Side-chain replacements in an antibody Fv modelled against ribosomal protein eL27

The starting design was an antibody Fv that sat against large ribosomal subunit protein eL27, from jawed vertebrates, mainly through its heavy-chain loops. All structures and effects on binding described here came from computation rather than experiment.

Target sequence: MGKFMKPGKVVLVLAGGYSGHKVVIMKNIDDGTSDRPYSHALVAGIDRYPQKVTAAMGKNKITKRSKIKSFVKVYKYIHLMPTRYSVDIPLDKSVINKDIFRDPALKCKAQREAKIKFEERYKTGQNKWFFQKLRF

Starting design: VH: QVQLVQSGAEVKKPGASVKVSCKAFGYNFLENLTHWVRQAPGQGLEWVGWILNENPFIRYAQKFQGRVTMTRDTSISTAYMELSRLRSDDTAVYYCARSEIEYFYRIDSWGQGTMVTVSS VL: DIQMTQSPSSVSASVGDRVTIACQASQYINNNLNWYQQRPGKAPQLLIYKASTLQSGVPSRFSGSGSGTDFTLTINSLQPEDFATYYCQQASLLPYTFGGGTKLEIK

Structure prediction before any mutation:
């Protein structure tokens, strides 16, 4: 189980309000911690998915349709399902880490860092599966 | 068209093991979960567990932990469930079923079922 | 584990009737509830997922509603082929669990 939760791995959320959303592992904690004595992971994911863009669109329209709402959260491994996909999105671990949950301002900055990096990657056309919302 | 075809009925004595097979057709076996669900005669449905066919990610219901083993052979698109130390109350129809990984919560196709009878 | 309670355990109805079946979860499951139909001697078939979304190929006389802990399956204008047992199933937390079933008998 833990070998499938390495940083950069794309996993699916199985439970809670983001059930069915795709997230990327930021940090895996296979042996737990004193305050969370179970396997868990810090993840960054997409709350609101971007709209489709084409090469024919103007730069301003591409920017508008590429907007993403992100989230950062900790999940137990039992609430995550690994996929075969990984991404190499350069999320700043000094900004996105477990300490952000102690301060709402830090959490806001972490979510903004994730949003910026996701939007930059989306505009390149890479990692398309990660940016596609699952349909119900 | 999606189809799951299971191995035939089995009669076993208490203490034995049984291995049921489930061959998949009409979908990409690797991008799917295979569930196992059983139904005792005249009773309701009971989830046994699942396996992600590609990169085996396995979950068992706690009741079966230590007695059930789920495996697959990706080269022939076939999932297996083995239940050991059989008891008479393991007598049931065992179904395999599938979910697409992206819709893991939706069990949308079922095999025909395999009757396993455990009698002393 | 999440316990699922169905009611009634059986119901008799005539062709053309409207039938409702209730399902209650022992804890909050949002809309993560599926409904299945099992005809005698057959495997279950998915009718509804995510509480209210019809599976492809399911007649529109079937509908689902509810969220949280209380859910309902409704069959409008019952047909002879609807004679079956119906199960709810939560998909919120492993292990997945099923209701005890509701046997629908046609008068």
């Amino acid at each position: 189980m833990g070998k499938f939760m390495k940083p950069g791995k794309v996993v699916l959320v199985l439970a809670g309000g983001y059930s069915g959303h795709k997230v990327v592992i930021m940090k895996n904690i296979d042996d737990g911690t004193s305050d969370r004595p179970y396997s868990h992971a810090l993840v960054a994911g997409i709350d609101r998915y971007p709209q489709k863009v084409t090469a024919a669109m103007g730069k301003n329209k591409i920017t508008k349709r590429s907007k993403i709402k992100s989230f950062v959260k900790v999940y137990k491994y039992i609430h995550l399902m690994p996929t075969r996909y990984s991404v190499d999105i350069p999320l700043d671990k000094s900004v996105i880490n477990k300490d952000i949950f102690r301060d709402p301002a830090l959490k806001c900055k972490a979510q903004r860092e994730a949003k910026i990096k996701f939007e930059e990657r989306y505009k390149t056309g890479q990692n398309k599966w990660f940016f596609q919302k699952l349909r119900f | 068209q999606v189809q799951l075809v299971q191995s035939g009925a089995e009669v076993k004595k208490p203490g034995a093991s049984v291995k049921v097979s489930c061959k998949a057709f009409g979908y990409n076996f690797l991008e799917n979960l295979t569930h196992w669900v059983r139904q005792a005669p005249g009773q309701g449905l009971e989830w046994v567990g699942w396996i992600l066919n590609e990169n085996p990610f396995i979950r068992y219901a706690q009741k079966f932990q230590g007695r059930v083993t789920m495996t697959r052979d990706t080269s022939i698109s076939t999932a297996y469930m083995e239940l050991s130390r059989l008891r008479s109350d393991d007598t049931a129809v065992y179904y395999c079923a599938r979910s697409e990984i992206e819709y893991f919560y939706r069990i949308d196709s079922w095999g025909q079922g395999t009757m396993v009878t455990v009698s002393s | 584990d999440i316990q699922m309670t169905q009611s009634p355990s059986s119901v008799s109805a005539s062709v053309g009737d409207r039938v409702t079946i209730a399902c209650q979860a022992s804890q909050y499951i949002n809309n993560n509830l599926n409904w299945y139909q099992q005809r005698p001697g057959k495997a279950p078939q998915l009718l509804i997922y995510k509480a209210s979304t019809l599976q492809s190929g399911v007649p529109s006389r079937f509908s689902g509603s509810g969220s949280g802990t209380d859910f309902t399956l409704t069959i409008n204008s019952l047909q002879p082929e609807d004679f079956a047992t119906y199960y709810c199933q939560q998909a919120s937390l492993l292990p997945y669990t099923f209701g005890g079933g509701t046997k629908l008998e046609i008068k």

With each chain numbered sequentially, heavy-chain Leu33, Trp50, Phe57, Ile101 and Phe104 covered a hydrophobic patch around target Leu14 and Met81. Heavy-chain Glu31 and Glu54 formed salt bridges with target Arg84, while CDR-H3 also reached target Trp129 and the C-terminal Leu134, Arg135 and Phe136. This design served as the first lead.

(1) Heavy-chain p.Glu31Asp, in CDR-H1, left predicted affinity about the same. The shorter aspartate kept the salt bridge to target Arg84 but no longer packed against it, suggesting that this packing mattered little. The replacement was not kept.

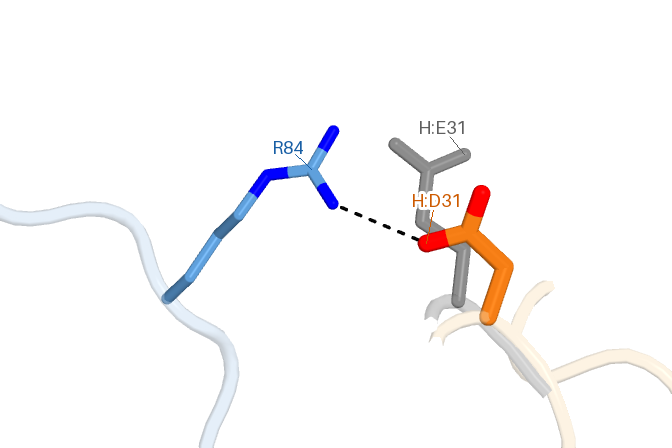
Heavy-chain p.Glu31Asp beside target Arg84, with the old side chain gray, the new one orange and the target blue. Only one of the repeated predictions is pictured each time, with dashes for its possible hydrogen bonds; the text goes by what most predictions agree on, which may be fewer bonds.

(2) With heavy-chain p.Phe104Tyr, in CDR-H3, predicted affinity fell sharply. Phenylalanine had rested on target Leu14, Gly20 and Met81, and the variant could not be placed reliably. A hydroxyl is probably hard to accommodate in this close, nonpolar setting.

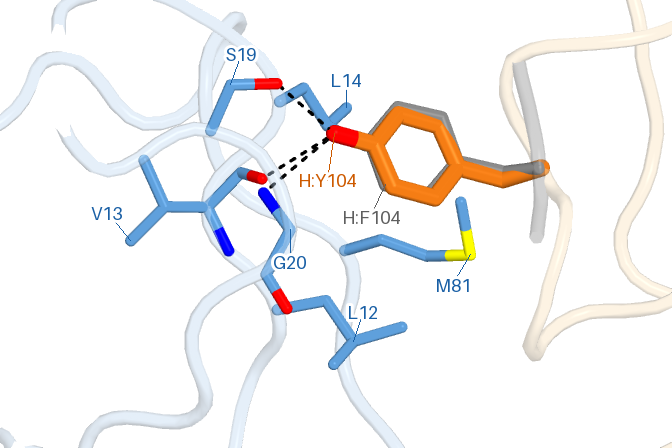
Heavy-chain p.Phe104Tyr among target Leu14, Gly20 and Met81.

(3) The CDR-H3 pair heavy-chain p.Ile101Val/p.Phe104Pro made the modelled interaction much weaker. Both original residues had touched target Met81, and no dependable binding geometry emerged without them. Proline removes the aromatic ring and constrains the backbone, although its effect could not be separated from that of the smaller valine.

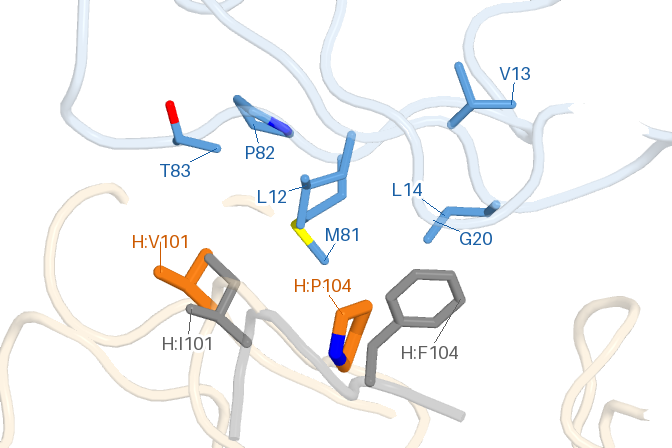
Heavy-chain p.Ile101Val/p.Phe104Pro near target Leu14, Gly20 and Met81.

(4) Heavy-chain p.Glu31Asp/p.Glu54Tyr produced no appreciable change in predicted affinity. The aspartate again paired with target Arg84. In CDR-H2, tyrosine exchanged a salt bridge for packing on target Thr83 and Arg84 and hydrogen bonds to their backbone. The trade appeared even, and the starting design remained the current lead.

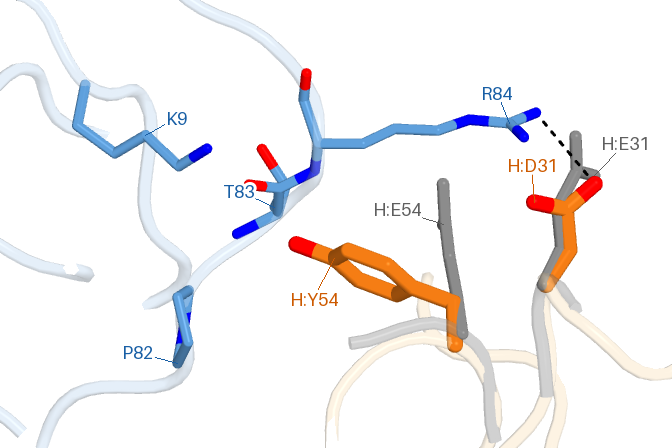
Heavy-chain p.Glu31Asp/p.Glu54Tyr beside target Thr83 and Arg84.

(5) After heavy-chain p.Trp50Leu, in CDR-H2, the modelled interaction became far weaker. Tryptophan had lain against target Leu14, whereas the variant's placement was uncertain. Leucine is also hydrophobic, but presumably could not fill the space left by the broad indole ring.

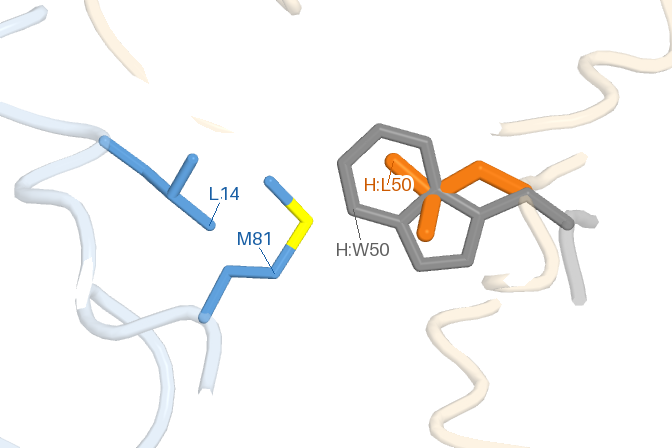
Heavy-chain p.Trp50Leu with target Leu14 and Met81.

(6) Combining heavy-chain p.Phe104Leu with light-chain p.Leu93Tyr lowered predicted affinity greatly. The light-chain leucine, in CDR-L3, had only grazed target His79, while the phenylalanine had occupied the hydrophobic patch. Loss of that ring was the likelier cause, but the replacements came together and gave no trustworthy structure.

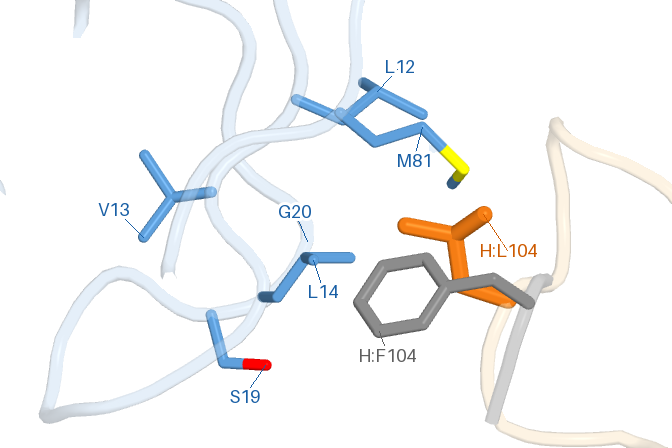
Heavy-chain p.Phe104Leu, superimposed on the earlier design's pose, near target Leu14, Gly20 and Met81.

(7) Heavy-chain p.Phe57Tyr, in CDR-H2, weakened the modelled interaction. Phenylalanine had contacted target Met1, Met81 and Pro82, nonpolar neighbours that may suit an unsubstituted ring better. The variant's position was too uncertain to assign new contacts.

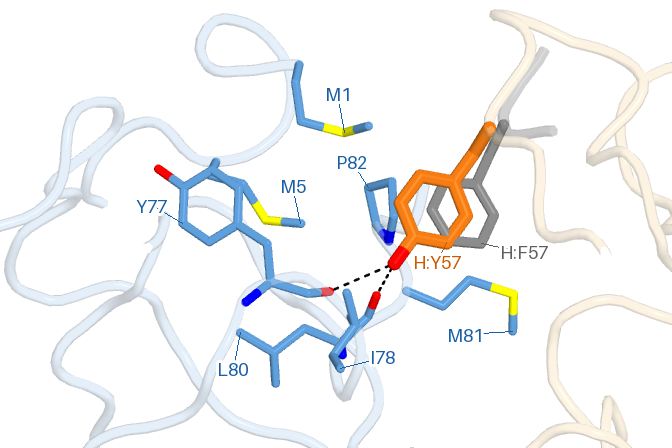
Heavy-chain p.Phe57Tyr among target Met1, Met81 and Pro82.

(8) With heavy-chain p.Glu54Phe/p.Ile101Glu, predicted affinity held roughly steady. Phenylalanine packed against target Arg84 in place of a salt bridge, while the new glutamate paired with that arginine, giving up isoleucine's contact with target Met81. Heavy-chain Glu31 lost its hold on the arginine, but the heavy-chain Leu30 backbone hydrogen-bonded to it, and heavy-chain Leu52 met the methionine. These shifts seemed to cancel, and neither replacement was retained.

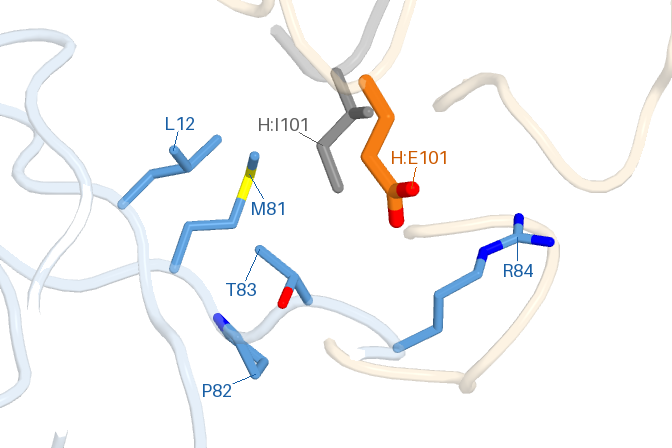
Heavy-chain p.Ile101Glu near target Met81 and Arg84.

(9) Light-chain p.Asn30Tyr, in CDR-L1, raised predicted affinity. Asparagine had made no lasting contact, whereas tyrosine lay across target Gly16 and Gly17, and heavy-chain Phe57 additionally reached target Leu14. Glycines leave the backbone exposed, which probably offered the ring a flat surface. This variant became the current lead.

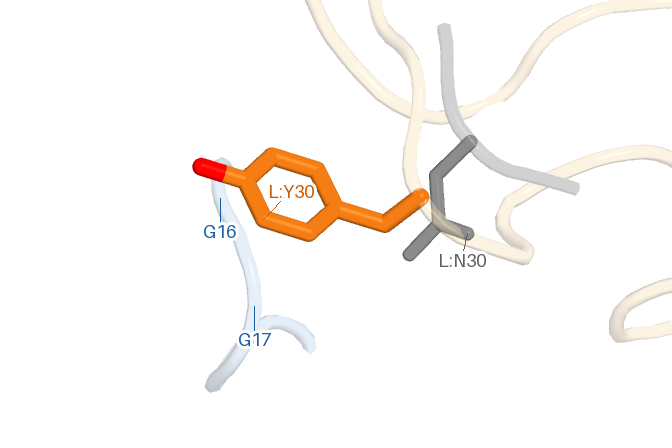
Light-chain p.Asn30Tyr beside target Gly16 and Gly17.

(10) Light-chain p.Asn32Leu/p.Ser92Asn left the modelled interaction essentially unchanged. In CDR-L1, leucine gave up a hydrogen bond to the target Gly16 backbone and leaned on target Ser19. In CDR-L3, asparagine supplied a bond to that same glycine, where serine had made only glancing contact. One bond may have substituted for the other, and the pair was set aside.

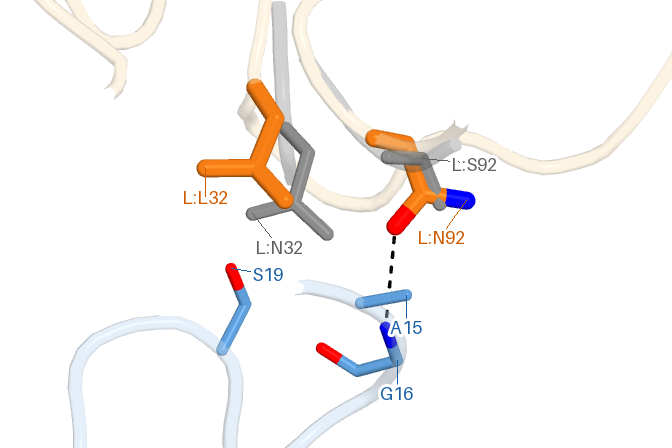
Light-chain p.Asn32Leu/p.Ser92Asn with target Ala15, Gly16 and Ser19.

(11) Following light-chain p.Leu93Ala, predicted affinity fell. Leucine had brushed target Ala15 and His79, and alanine brushed only the former. Such marginal contacts did not readily explain the loss.

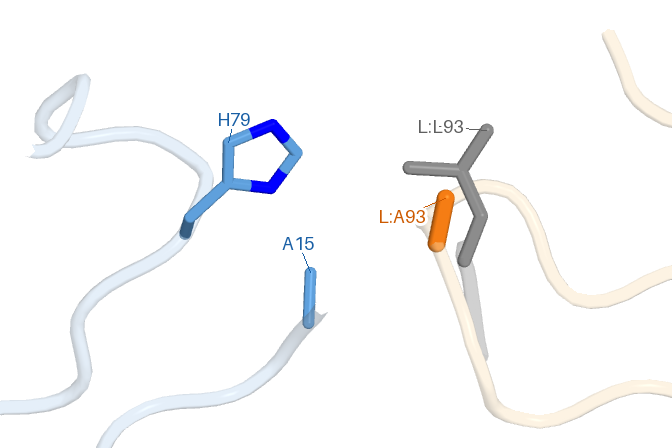
Light-chain p.Leu93Ala near target Ala15 and His79.

(12) Light-chain p.Lys50Glu/p.Leu93His gave a weaker modelled interaction. The CDR-L2 lysine had hydrogen-bonded to the target Ser19 backbone, despite lying near the positive target Arg135. Glutamate found no stable partner, even in that arginine, and histidine merely skimmed target Ala15. A new bond from heavy-chain Arg59 to the target Tyr77 backbone evidently did not compensate, and either replacement could have been responsible.

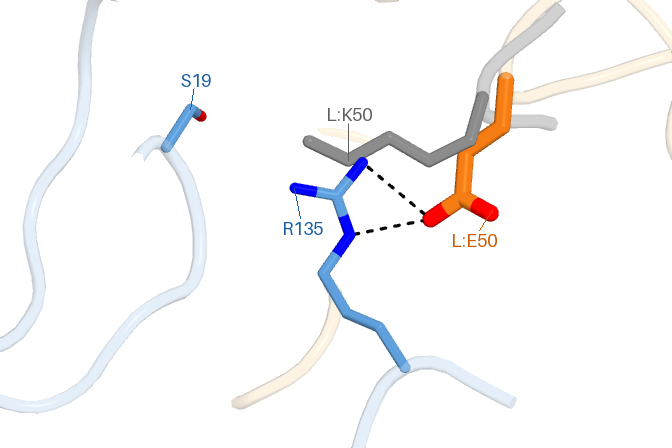
Light-chain p.Lys50Glu with target Ser19 and Arg135.

(13) When heavy-chain p.Tyr103Leu was combined with light-chain p.Ser92Asn, predicted affinity rose. The CDR-H3 tyrosine had packed against target Leu134 and bonded to its backbone, whereas leucine settled on target Arg135 and Phe136. Asparagine again bonded to the target Gly16 backbone, this time with light-chain Asn32 still present. Either change may have helped, and both entered the current lead.

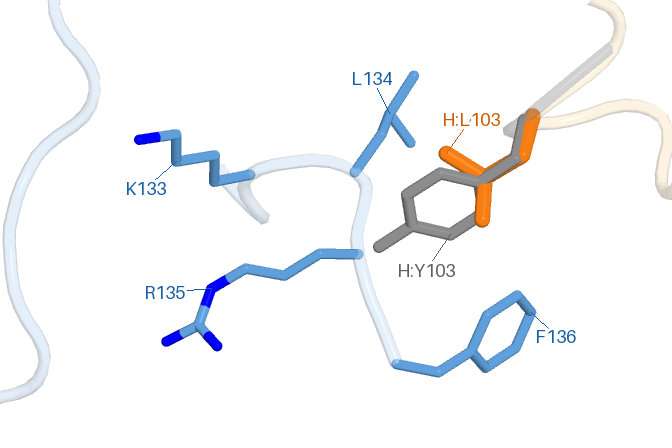
Heavy-chain p.Tyr103Leu beside target Leu134, Arg135 and Phe136.

(14) Heavy-chain p.Tyr105Phe with light-chain p.Ala91Ser strengthened the modelled interaction. In CDR-H3, tyrosine had scarcely reached target Gly20 in the current lead, whereas phenylalanine packed against target Phe136. The CDR-L3 serine, like alanine, only grazed target Leu14 and Ser19. Heavy-chain Glu100 and Glu102 gained salt bridges to target Arg135, which may have outweighed the approach of positive heavy-chain Arg106 and the loss of packing between heavy-chain Glu102 and target Leu134. Both replacements were carried forward, their separate contributions unresolved.

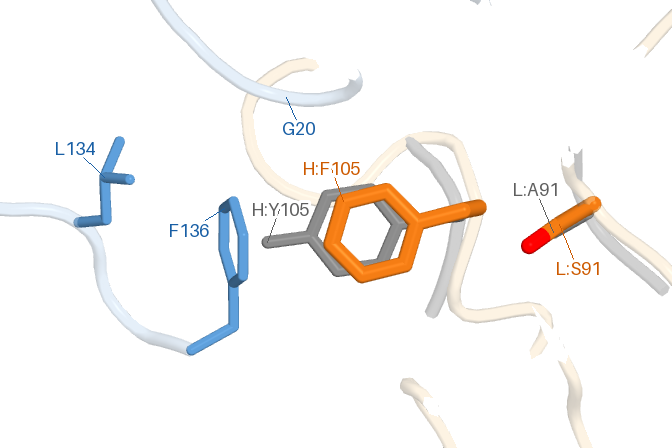
Heavy-chain p.Tyr105Phe and light-chain p.Ala91Ser with target Gly20, Leu134 and Phe136.

(15) Pairing heavy-chain p.Phe57Tyr with light-chain p.Asn92Glu reduced predicted affinity. Tyrosine bonded to the target Leu80 backbone but lost contact with target Leu14, while glutamate kept the bond to target Gly16 and packed against target Ala15. Heavy-chain Arg59 gained a bond to the target Ile78 backbone, and heavy-chain Glu102 lost its salt bridge. The result agreed with the earlier cost of this tyrosine alone, although the glutamate may have contributed.

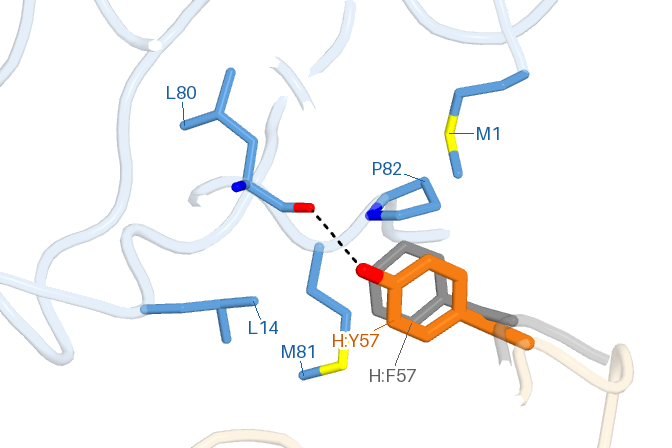
Heavy-chain p.Phe57Tyr among target Met1, Leu14, Leu80, Met81 and Pro82.

(16) With heavy-chain p.Phe105Tyr and light-chain p.Tyr30Leu, predicted affinity fell steeply. The restored tyrosine still met target Phe136, but both salt bridges to target Arg135 disappeared, along with the nearby like charge, and heavy-chain Glu102 returned to target Leu134. Leucine covered target Gly16 but not Gly17. Losses at both sites plausibly added together, and the current lead stood.

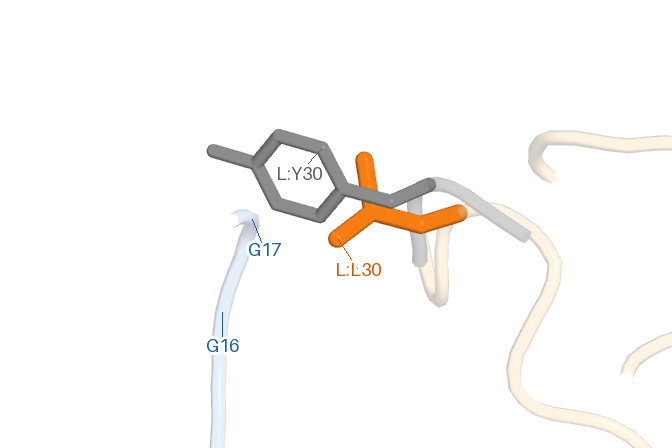
Light-chain p.Tyr30Leu beside target Gly16 and Gly17.

The best design overall was variant 14, carrying heavy-chain p.Tyr103Leu/p.Tyr105Phe and light-chain p.Asn30Tyr/p.Ala91Ser/p.Ser92Asn. Its predicted affinity was far above that of the starting design, and its interface was modelled with confidence.

Final design: VH: QVQLVQSGAEVKKPGASVKVSCKAFGYNFLENLTHWVRQAPGQGLEWVGWILNENPFIRYAQKFQGRVTMTRDTSISTAYMELSRLRSDDTAVYYCARSEIELFFRIDSWGQGTMVTVSS VL: DIQMTQSPSSVSASVGDRVTIACQASQYIYNNLNWYQQRPGKAPQLLIYKASTLQSGVPSRFSGSGSGTDFTLTINSLQPEDFATYYCQQSNLLPYTFGGGTKLEIK

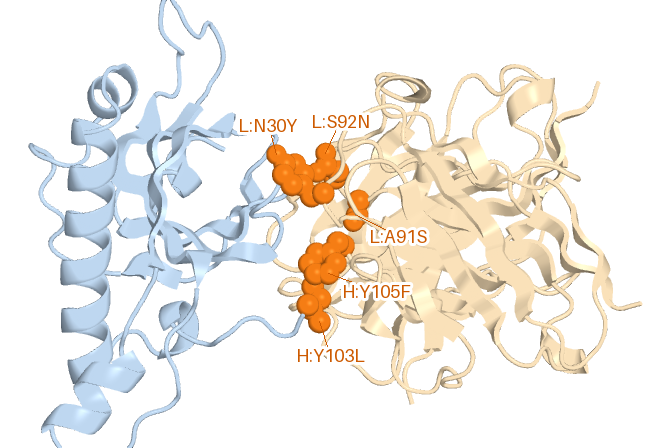
The final complex, with the target pale blue, the binder pale orange and side chains differing from the start as orange spheres.

Overall, the predictions favored an aromatic core over target Leu14 and Met81, formed by heavy-chain Trp50, Phe57 and Phe104 and supported by aliphatic Leu33 and Ile101. At target Gly16 and Gly17 they favored light-chain Tyr30, the only gain isolated by a single replacement, with light-chain Asn32, Asn92 and Lys50 bonding to the backbone of that loop. The target's C-terminus was best served by nonpolar heavy-chain Leu103 and Phe105, each introduced with a partner replacement, and by acidic heavy-chain Glu100 and Glu102 facing target Arg135. Target Arg84 tolerated several arrangements, all of which retained an acidic partner.

The predictions argued against adding a hydroxyl at heavy-chain position 57 or 104, and against shrinking heavy-chain Trp50 or light-chain Leu93. On the less direct evidence of paired replacements, they also discouraged removing the ring at heavy-chain position 104 or reversing the charge of light-chain Lys50.